# Substitutions in a minibinder against the SNAI lectin domain

The target was the ricin B-type lectin domain of the ribosome-inactivating protein SNAI from Sambucus nigra.

Target sequence: VEVTRRISGWDGLCVDVRYGHYIDGNPVQLRPCGNECNQLWTFRTDGTIRWLGKCLTASSSVMIYDCNTVPPEATKWVVSIDGTITNPHSGLVLTAPQAAEGTALSLENNIHAARQGWTVG

Starting minibinder sequence: MSLEEQLEIVVKVAKEVKELVNNGASAEEVIDFMTDRAVNAPEEDLQPLAILYSILRDVTYDSPNPRERLEKLTIEKIKKKAKEKLKKQQ

Backbone model:
Amino acid sequence: VEVTRRISGWDGLCVDVRYGHYIDGNPVQLRPCGNECNQLWTFRTDGTIRWLGKCLTASSSVMIYDCNTVPPEATKWVVSIDGTITNPHSGLVLTAPQAAEGTALSLENNIHAARQGWTVG
Amino acid sequence: MSLEEQLEIVVKVAKEVKELVNNGASAEEVIDFMTDRAVNAPEEDLQPLAILYSILRDVTYDSPNPRERLEKLTIEKIKKKAKEKLKKQQ
């Protein structure tokens, strides 16, 4: 069963598609949590996490891309009970570099920091 | 789905948005409407709805007067912007 949920993290901020732009390469950031579409992510059984059909993608930073235009391994995520969201191919975890609105998300080594803890809500 | 078919979806839903605005809906209520519509859309409708959503966000995001900007955004302007954005997806 596919579910659509917000992803909240450090300081209660939410994972957000910057500006709501439907463009490949658009950054994924932190913003105050709200009910808008920018923050609603569909968790697919194929391991992808999608915004309006585009994939959360592990690149030089975390961005959205048409799922068919990037290597499939860059679009796979494992949501773990310990709160991490991991890209298995890289072994890196979704990370908020700063607890500030507008901060683009990154992938970093898991050090079990608060900035790497997420709640799917 | 052809460009023409996608634009028909955009225009249809944009007319629904304009009715909401004309009936007094706030910018937040319009964004909630679009959110529900896009999240519940069949897969083939996702692209045109996402494009419309993006257009509406461009005029409302961090705006001090988002409702006024929605009021000034005509169906013809929306269709023109949507056509341009949809061509970039193809």

All structures and outcomes described here were predicted by computation, and none was measured in an experiment.

## K85->W

Substituting K85->W in binder helix 5 gave a large predicted gain. Lysine had made no lasting contact, whereas tryptophan lay against target H21, Y22 and I23, plausibly burying these side chains under its broad ring. Binder S54 also gained hydrogen bonds to the target backbone at G20 and Y22. This design became the current lead.

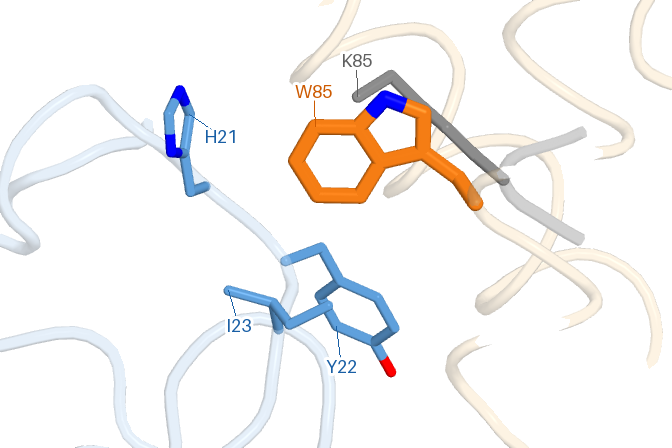
K85->W is shown with the old side chain in gray, the new one in orange, and target H21, Y22 and I23 in blue. In every panel, a dashed line is a polar contact in that particular model; the text follows the consensus of the predictions, so the two can differ.

## Q47->M

In helix 3, Q47->M was predicted to weaken binding. Both side chains only grazed target Y22, so local contacts explained little. Elsewhere, binder Y53 lost its packing against target N38, and binder K88 left target I23. The substitution was dropped.

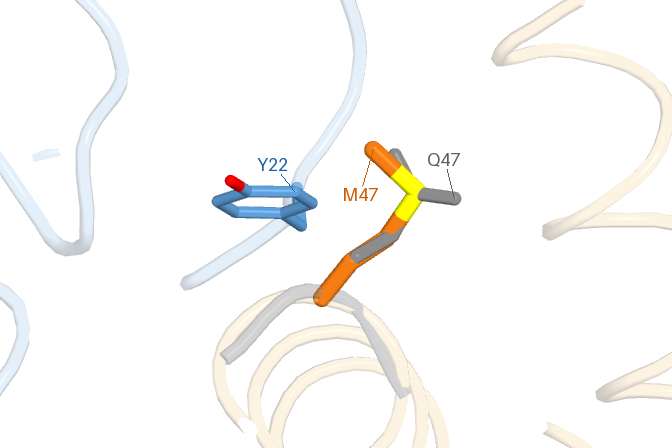
Q47->M is shown beside target Y22.

## T35->Q/L46->S/W85->K

Computed binding went down sharply with T35->Q/L46->S/W85->K, and the binder could not be placed reliably. In the current lead, which was retained, T35 hydrogen-bonded to the backbone of target C37, L46 met target L52, and W85 covered target H21, Y22 and I23. Disturbing any of these could have contributed.

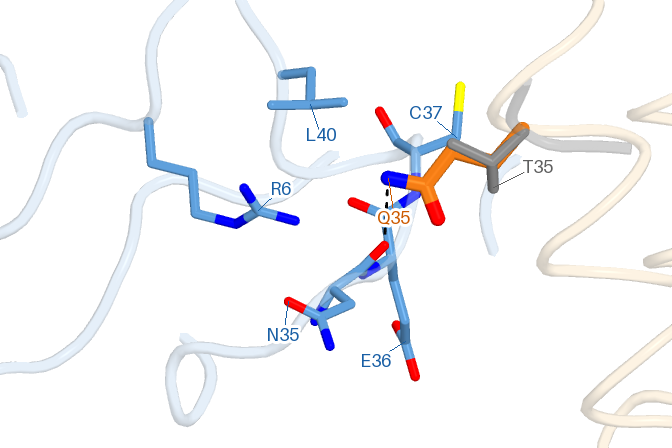
T35->Q is shown near target N35, E36, C37 and L40.

## R57->M

R57->M in helix 3 left predicted binding about the same. A salt bridge to target E36 gave way to methionine packing against target Y19, possibly an even trade of charge pairing for nonpolar contact. The current lead kept R57.

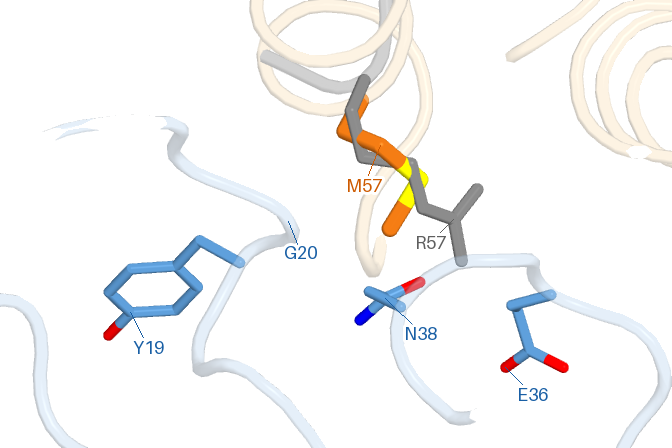
R57->M is shown with target Y19, G20, E36 and N38.

## Q89->N

The design carrying Q89->N in helix 5 was expected to be a stronger binder and became the current lead. Both amides touched target Y22 and hydrogen-bonded to its backbone and to target K54, so the contacts did not explain the difference. The shorter asparagine may have lost less flexibility in forming them.

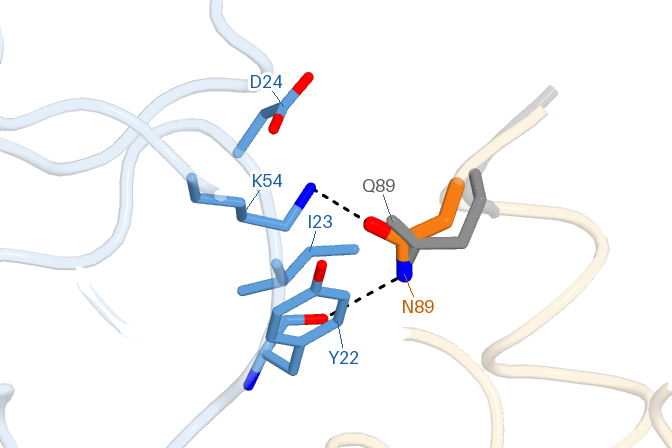
Q89->N is shown with target Y22, I23, D24 and K54.

## I51->K/R57->L/Y61->F

A large predicted loss followed I51->K/R57->L/Y61->F, which yielded no dependable binding mode and was discarded. In helix 3, I51 and R57 had only brushed the target, while loop residue Y61 had rested against target Y19 and R31 and hydrogen-bonded to the latter. Phenylalanine lacks the tyrosine hydroxyl, but its effect could not be separated from the other two.

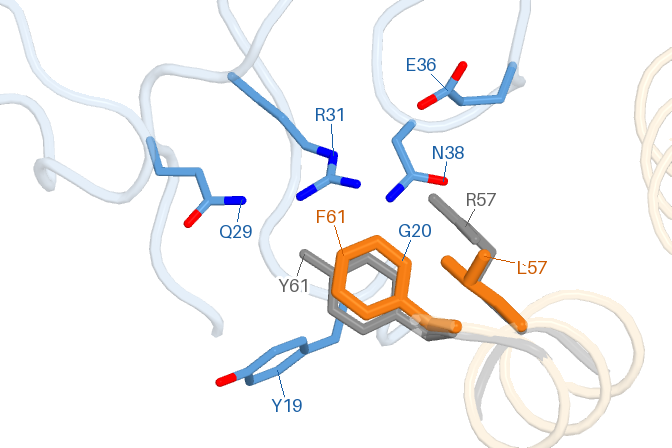
Y61->F and R57->L are laid onto the earlier design's pose near target Y19, R31, E36 and N38.

## Y53->I

Y53->I in helix 3 was predicted to impair binding and was set aside. Tyrosine had contacted target C37, N38 and W51, with a hydrogen bond to N38. Isoleucine kept only the C37 contact, consistent with its shorter reach and lack of a polar group.

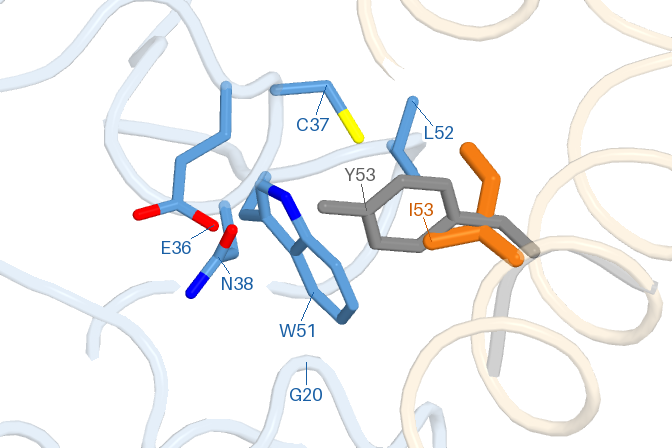
Y53->I is shown with target C37, N38, W51 and L52.

## Q47->M with N89 present

Introduced into the current lead, Q47->M again produced a predicted loss, and Q47 stayed. Glutamine and methionine both leaned on target Y22. The repeated result suggested a preference for the polar amide, although no contact accounted for it.

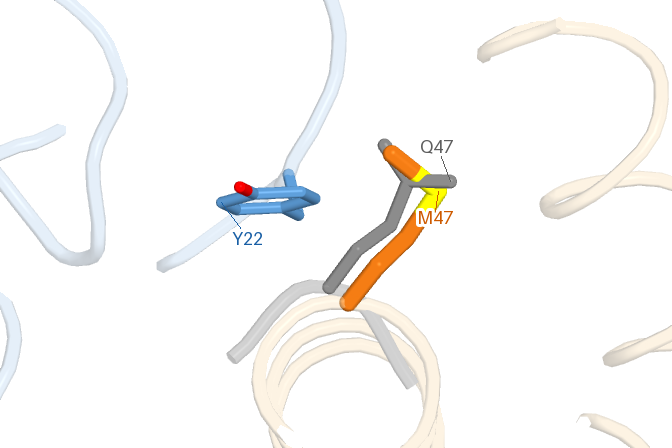
Q47->M is shown next to target Y22.

## Q47->M/Y53->K/D58->L

Together, Q47->M/Y53->K/D58->L in helix 3 were predicted to weaken binding greatly and were not kept. No reliable complex emerged. The design altered the residue beside target Y22, removed the ring that had met target C37, N38 and W51, and eliminated the carboxylate that had hydrogen-bonded to target H21. Their separate contributions were unresolved.

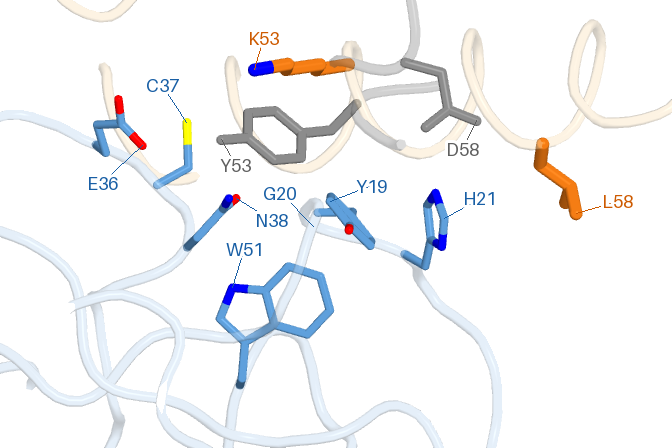
Y53->K and D58->L are shown with target H21, C37, N38 and W51.

## Q47->V/Y53->T/N89->W

With Q47->V/Y53->T/N89->W, the design was expected to be a much weaker binder, leaving the current lead in place. The binder docked differently: position 47 moved from target Y22 to T4, and T53 met target N35 and E36. W89 lay among target T4, C37, L40, W51 and L52, without the asparagine's hydrogen bonds to target Y22 and K54. The new contacts apparently did not make up for the original arrangement.

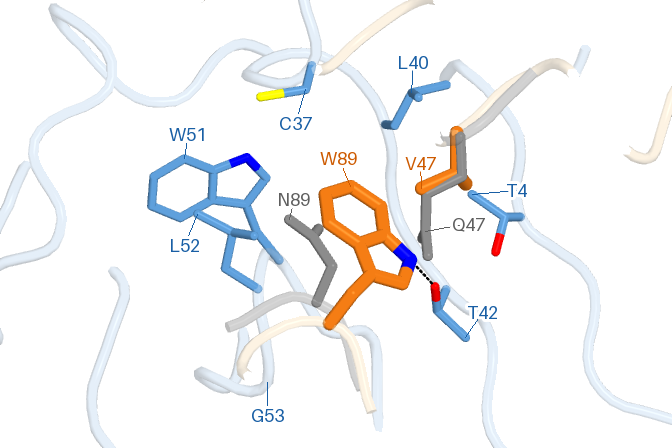
N89->W and Q47->V are shown near target T4, C37, L40, W51 and L52, with the old binder laid onto the new pose.

## V39->F

Computed binding went down with V39->F in helix 2, and the design was not advanced. Valine had scarcely reached target C37, L40 and L52, whereas phenylalanine pressed against these and target T4. However, binder T35 lost its hydrogen bond to the C37 backbone, and binder Y53 and N89 lost some packing. Accommodating the ring may have cost more than it added in this setting.

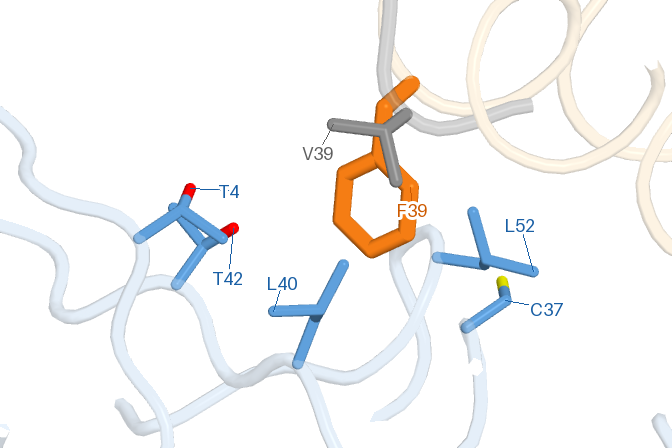
V39->F is shown with target T4, C37, L40 and L52.

## R57->M with N89 present

This time R57->M gave a large predicted loss, so arginine was retained. Both side chains merely skimmed target Y19 and N38, but binder S54 lost its hydrogen bonds to the backbone of target G20 and Y22, and binder A38 left target L52. Because the same substitution had been neutral before Q89->N, its effect appeared indirect and dependent on the surrounding sequence.

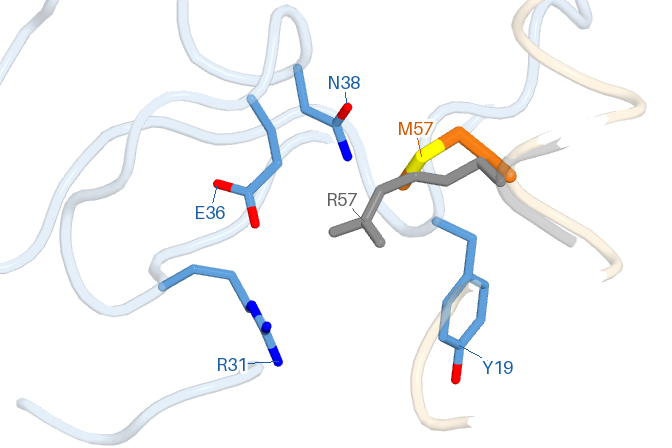
R57->M is shown with target Y19, R31, E36 and N38.

## T35->Q

On its own, T35->Q in helix 2 was predicted to impair binding severely and was rejected. The binder's placement became uncertain. Threonine had sat against target C37 and hydrogen-bonded to its backbone, a close approach that the longer glutamine probably could not reproduce.

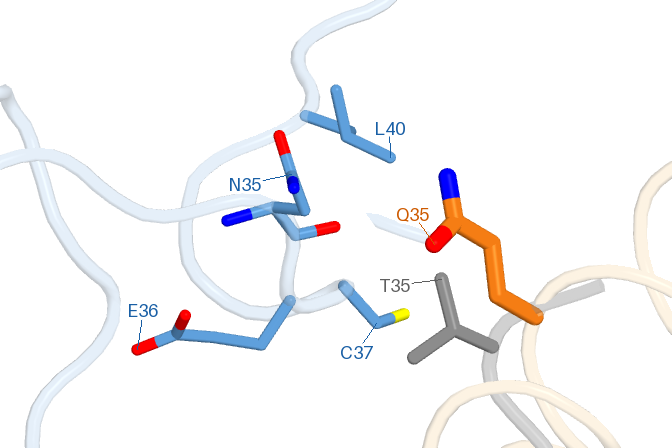
T35->Q is laid onto the earlier design's pose beside target N35, E36, C37 and L40.

## L46->P/S54->E/R57->Q

The helix 3 combination L46->P/S54->E/R57->Q sent computed binding far down, gave no trustworthy pose and was dropped. L46 had contacted target L52, S54 had hydrogen-bonded to the backbone of target G20 and Y22, and R57 had been peripheral. Proline may have distorted the helix, or glutamate may have crowded the target loop.

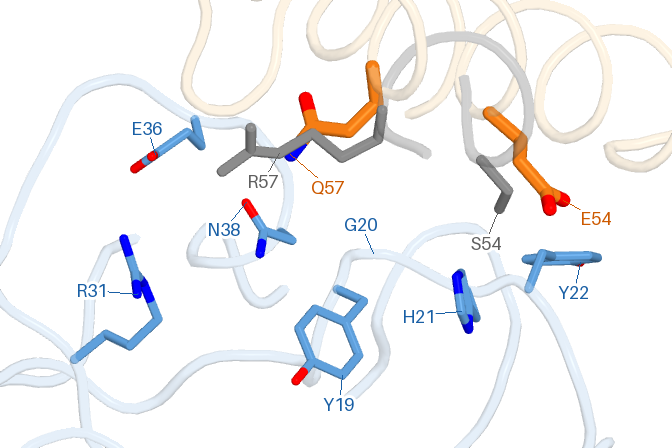
S54->E and R57->Q are shown with target Y19, G20, Y22 and E36.

## N89->R

N89->R in helix 5 was predicted to weaken binding substantially, and N89 stayed. Arginine made only glancing contact with target D24 and gave up the hydrogen bonds to target Y22 and K54. A long, positively charged side chain probably suited the vicinity of that lysine less well than a neutral amide.

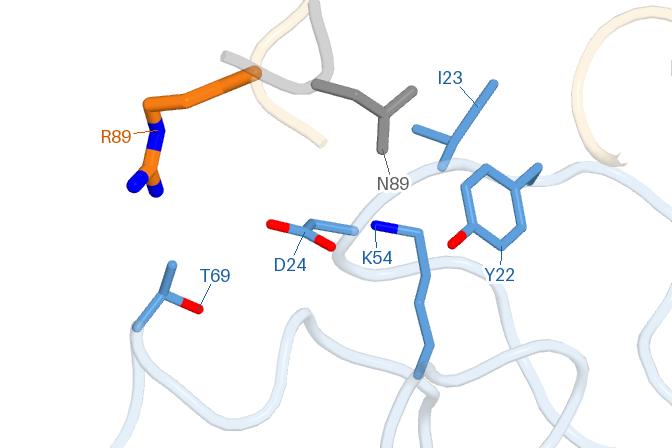
N89->R is shown with target Y22, I23, D24 and K54.

## V39->F/Y53->I/K88->L

Combining V39->F/Y53->I/K88->L was predicted to improve binding, and this design became the current lead. F39 reached target T4, L40 and L52, while I53 made only faint contact with target C37 and L52. In helix 5, L88 kept the lysine's contact with target I23 using a fully nonpolar side chain. Binder T35 lost its hydrogen bond to target C37.

V39->F and Y53->I had each given a predicted loss alone. The smaller residue at 53 may have helped accommodate F39, or leucine may have suited target I23 better. K88->L was never tested alone, so no single substitution could be credited.

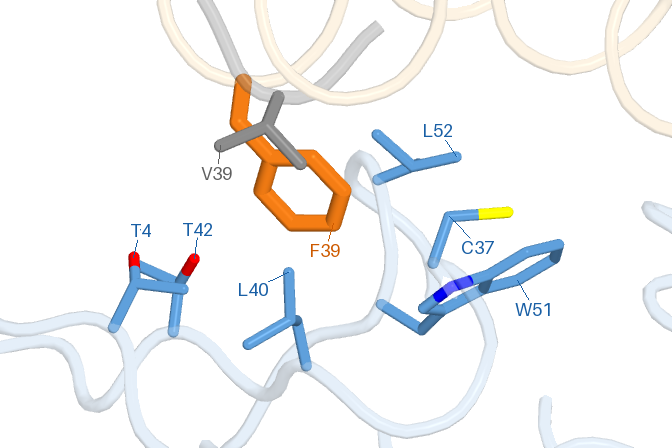
V39->F is shown among target T4, C37, L40, W51 and L52.

## D45->L

Computed binding was essentially unchanged by D45->L in helix 3. Neither side chain engaged the target consistently, so the added nonpolar surface apparently had no partner. The current lead kept D45.

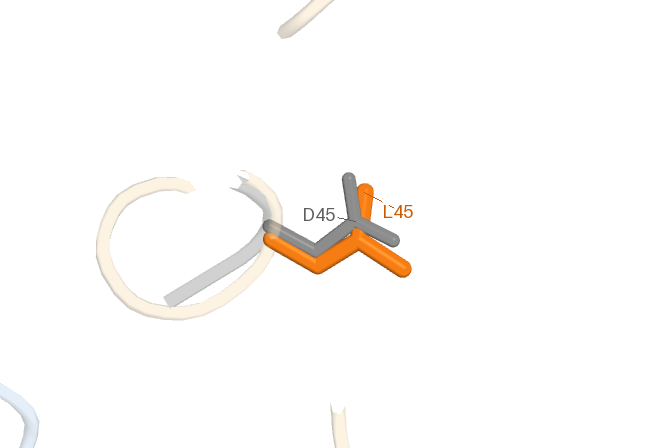
D45->L is shown with no target residue close enough to be drawn.

## I53->V

Shortening a helix 3 side chain through I53->V brought a predicted loss, and I53 was retained. Valine settled against target L52, which isoleucine had only grazed, and binder R57 gained contact with target C37. These added contacts did not explain the outcome.

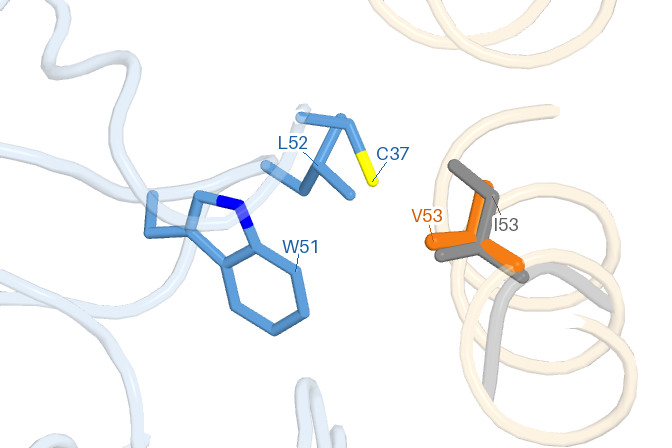
I53->V is shown with target C37, W51 and L52.

## L46->A

The design with L46->A in helix 3 was expected to be a far weaker binder and was not kept. Leucine had nestled against target L52, which alanine hardly reached. This suggested that the hydrophobic contact between the leucines was an important support for the interface.

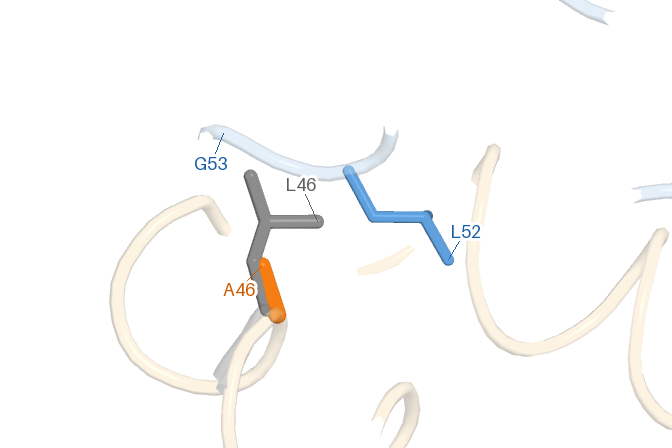
L46->A is shown with target L52 and G53.

## Final design: V39->F/Y53->I/K85->W/K88->L/Q89->N

The best design overall carried these five substitutions. It showed a large predicted gain over the start, and its interface was modelled with confidence.

Final sequence: MSLEEQLEIVVKVAKEVKELVNNGASAEEVIDFMTDRAFNAPEEDLQPLAILISILRDVTYDSPNPRERLEKLTIEKIKKKAKEWLKLNQ

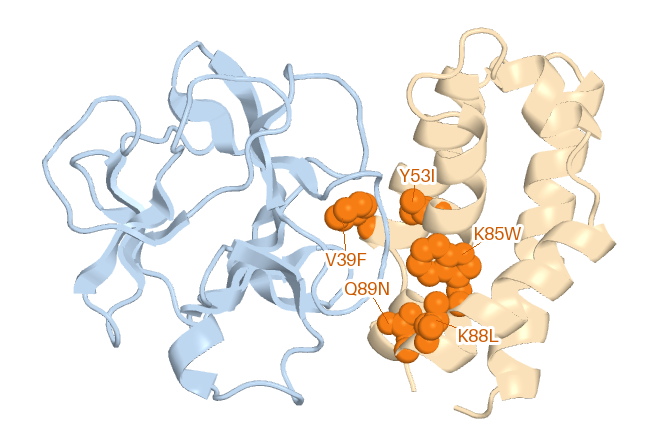
The final complex is shown with the target in pale blue, the binder in pale orange, and side chains that differ from the start as orange spheres.

## What the predictions favored

Along the target loop from G20 to I23, the predictions favored tryptophan at binder position 85, the only single substitution to give a large predicted gain. They also favored a neutral amide at 89, preferably asparagine, to hydrogen-bond with target Y22 and K54, and glutamine over methionine at 47. Binder S54 and D58 supplied hydrogen bonds to this loop, while binder Y61 and D62 engaged target R31, although none of these four was varied alone.

Around target C37, L40 and L52, the predictions favored a compact threonine at binder position 35 and a hydrophobic side chain with the reach of leucine at 46. Binder F39 and I53 were favored only when introduced together with L88, which met target I23.

The predictions argued against lengthening binder T35 to glutamine, trimming L46 to alanine, putting arginine at 89, or reducing I53 to valine. Methionine in place of binder R57, which formed a salt bridge with target E36 in the final model, was neutral at best, and leucine at the noncontacting position 45 offered no predicted benefit.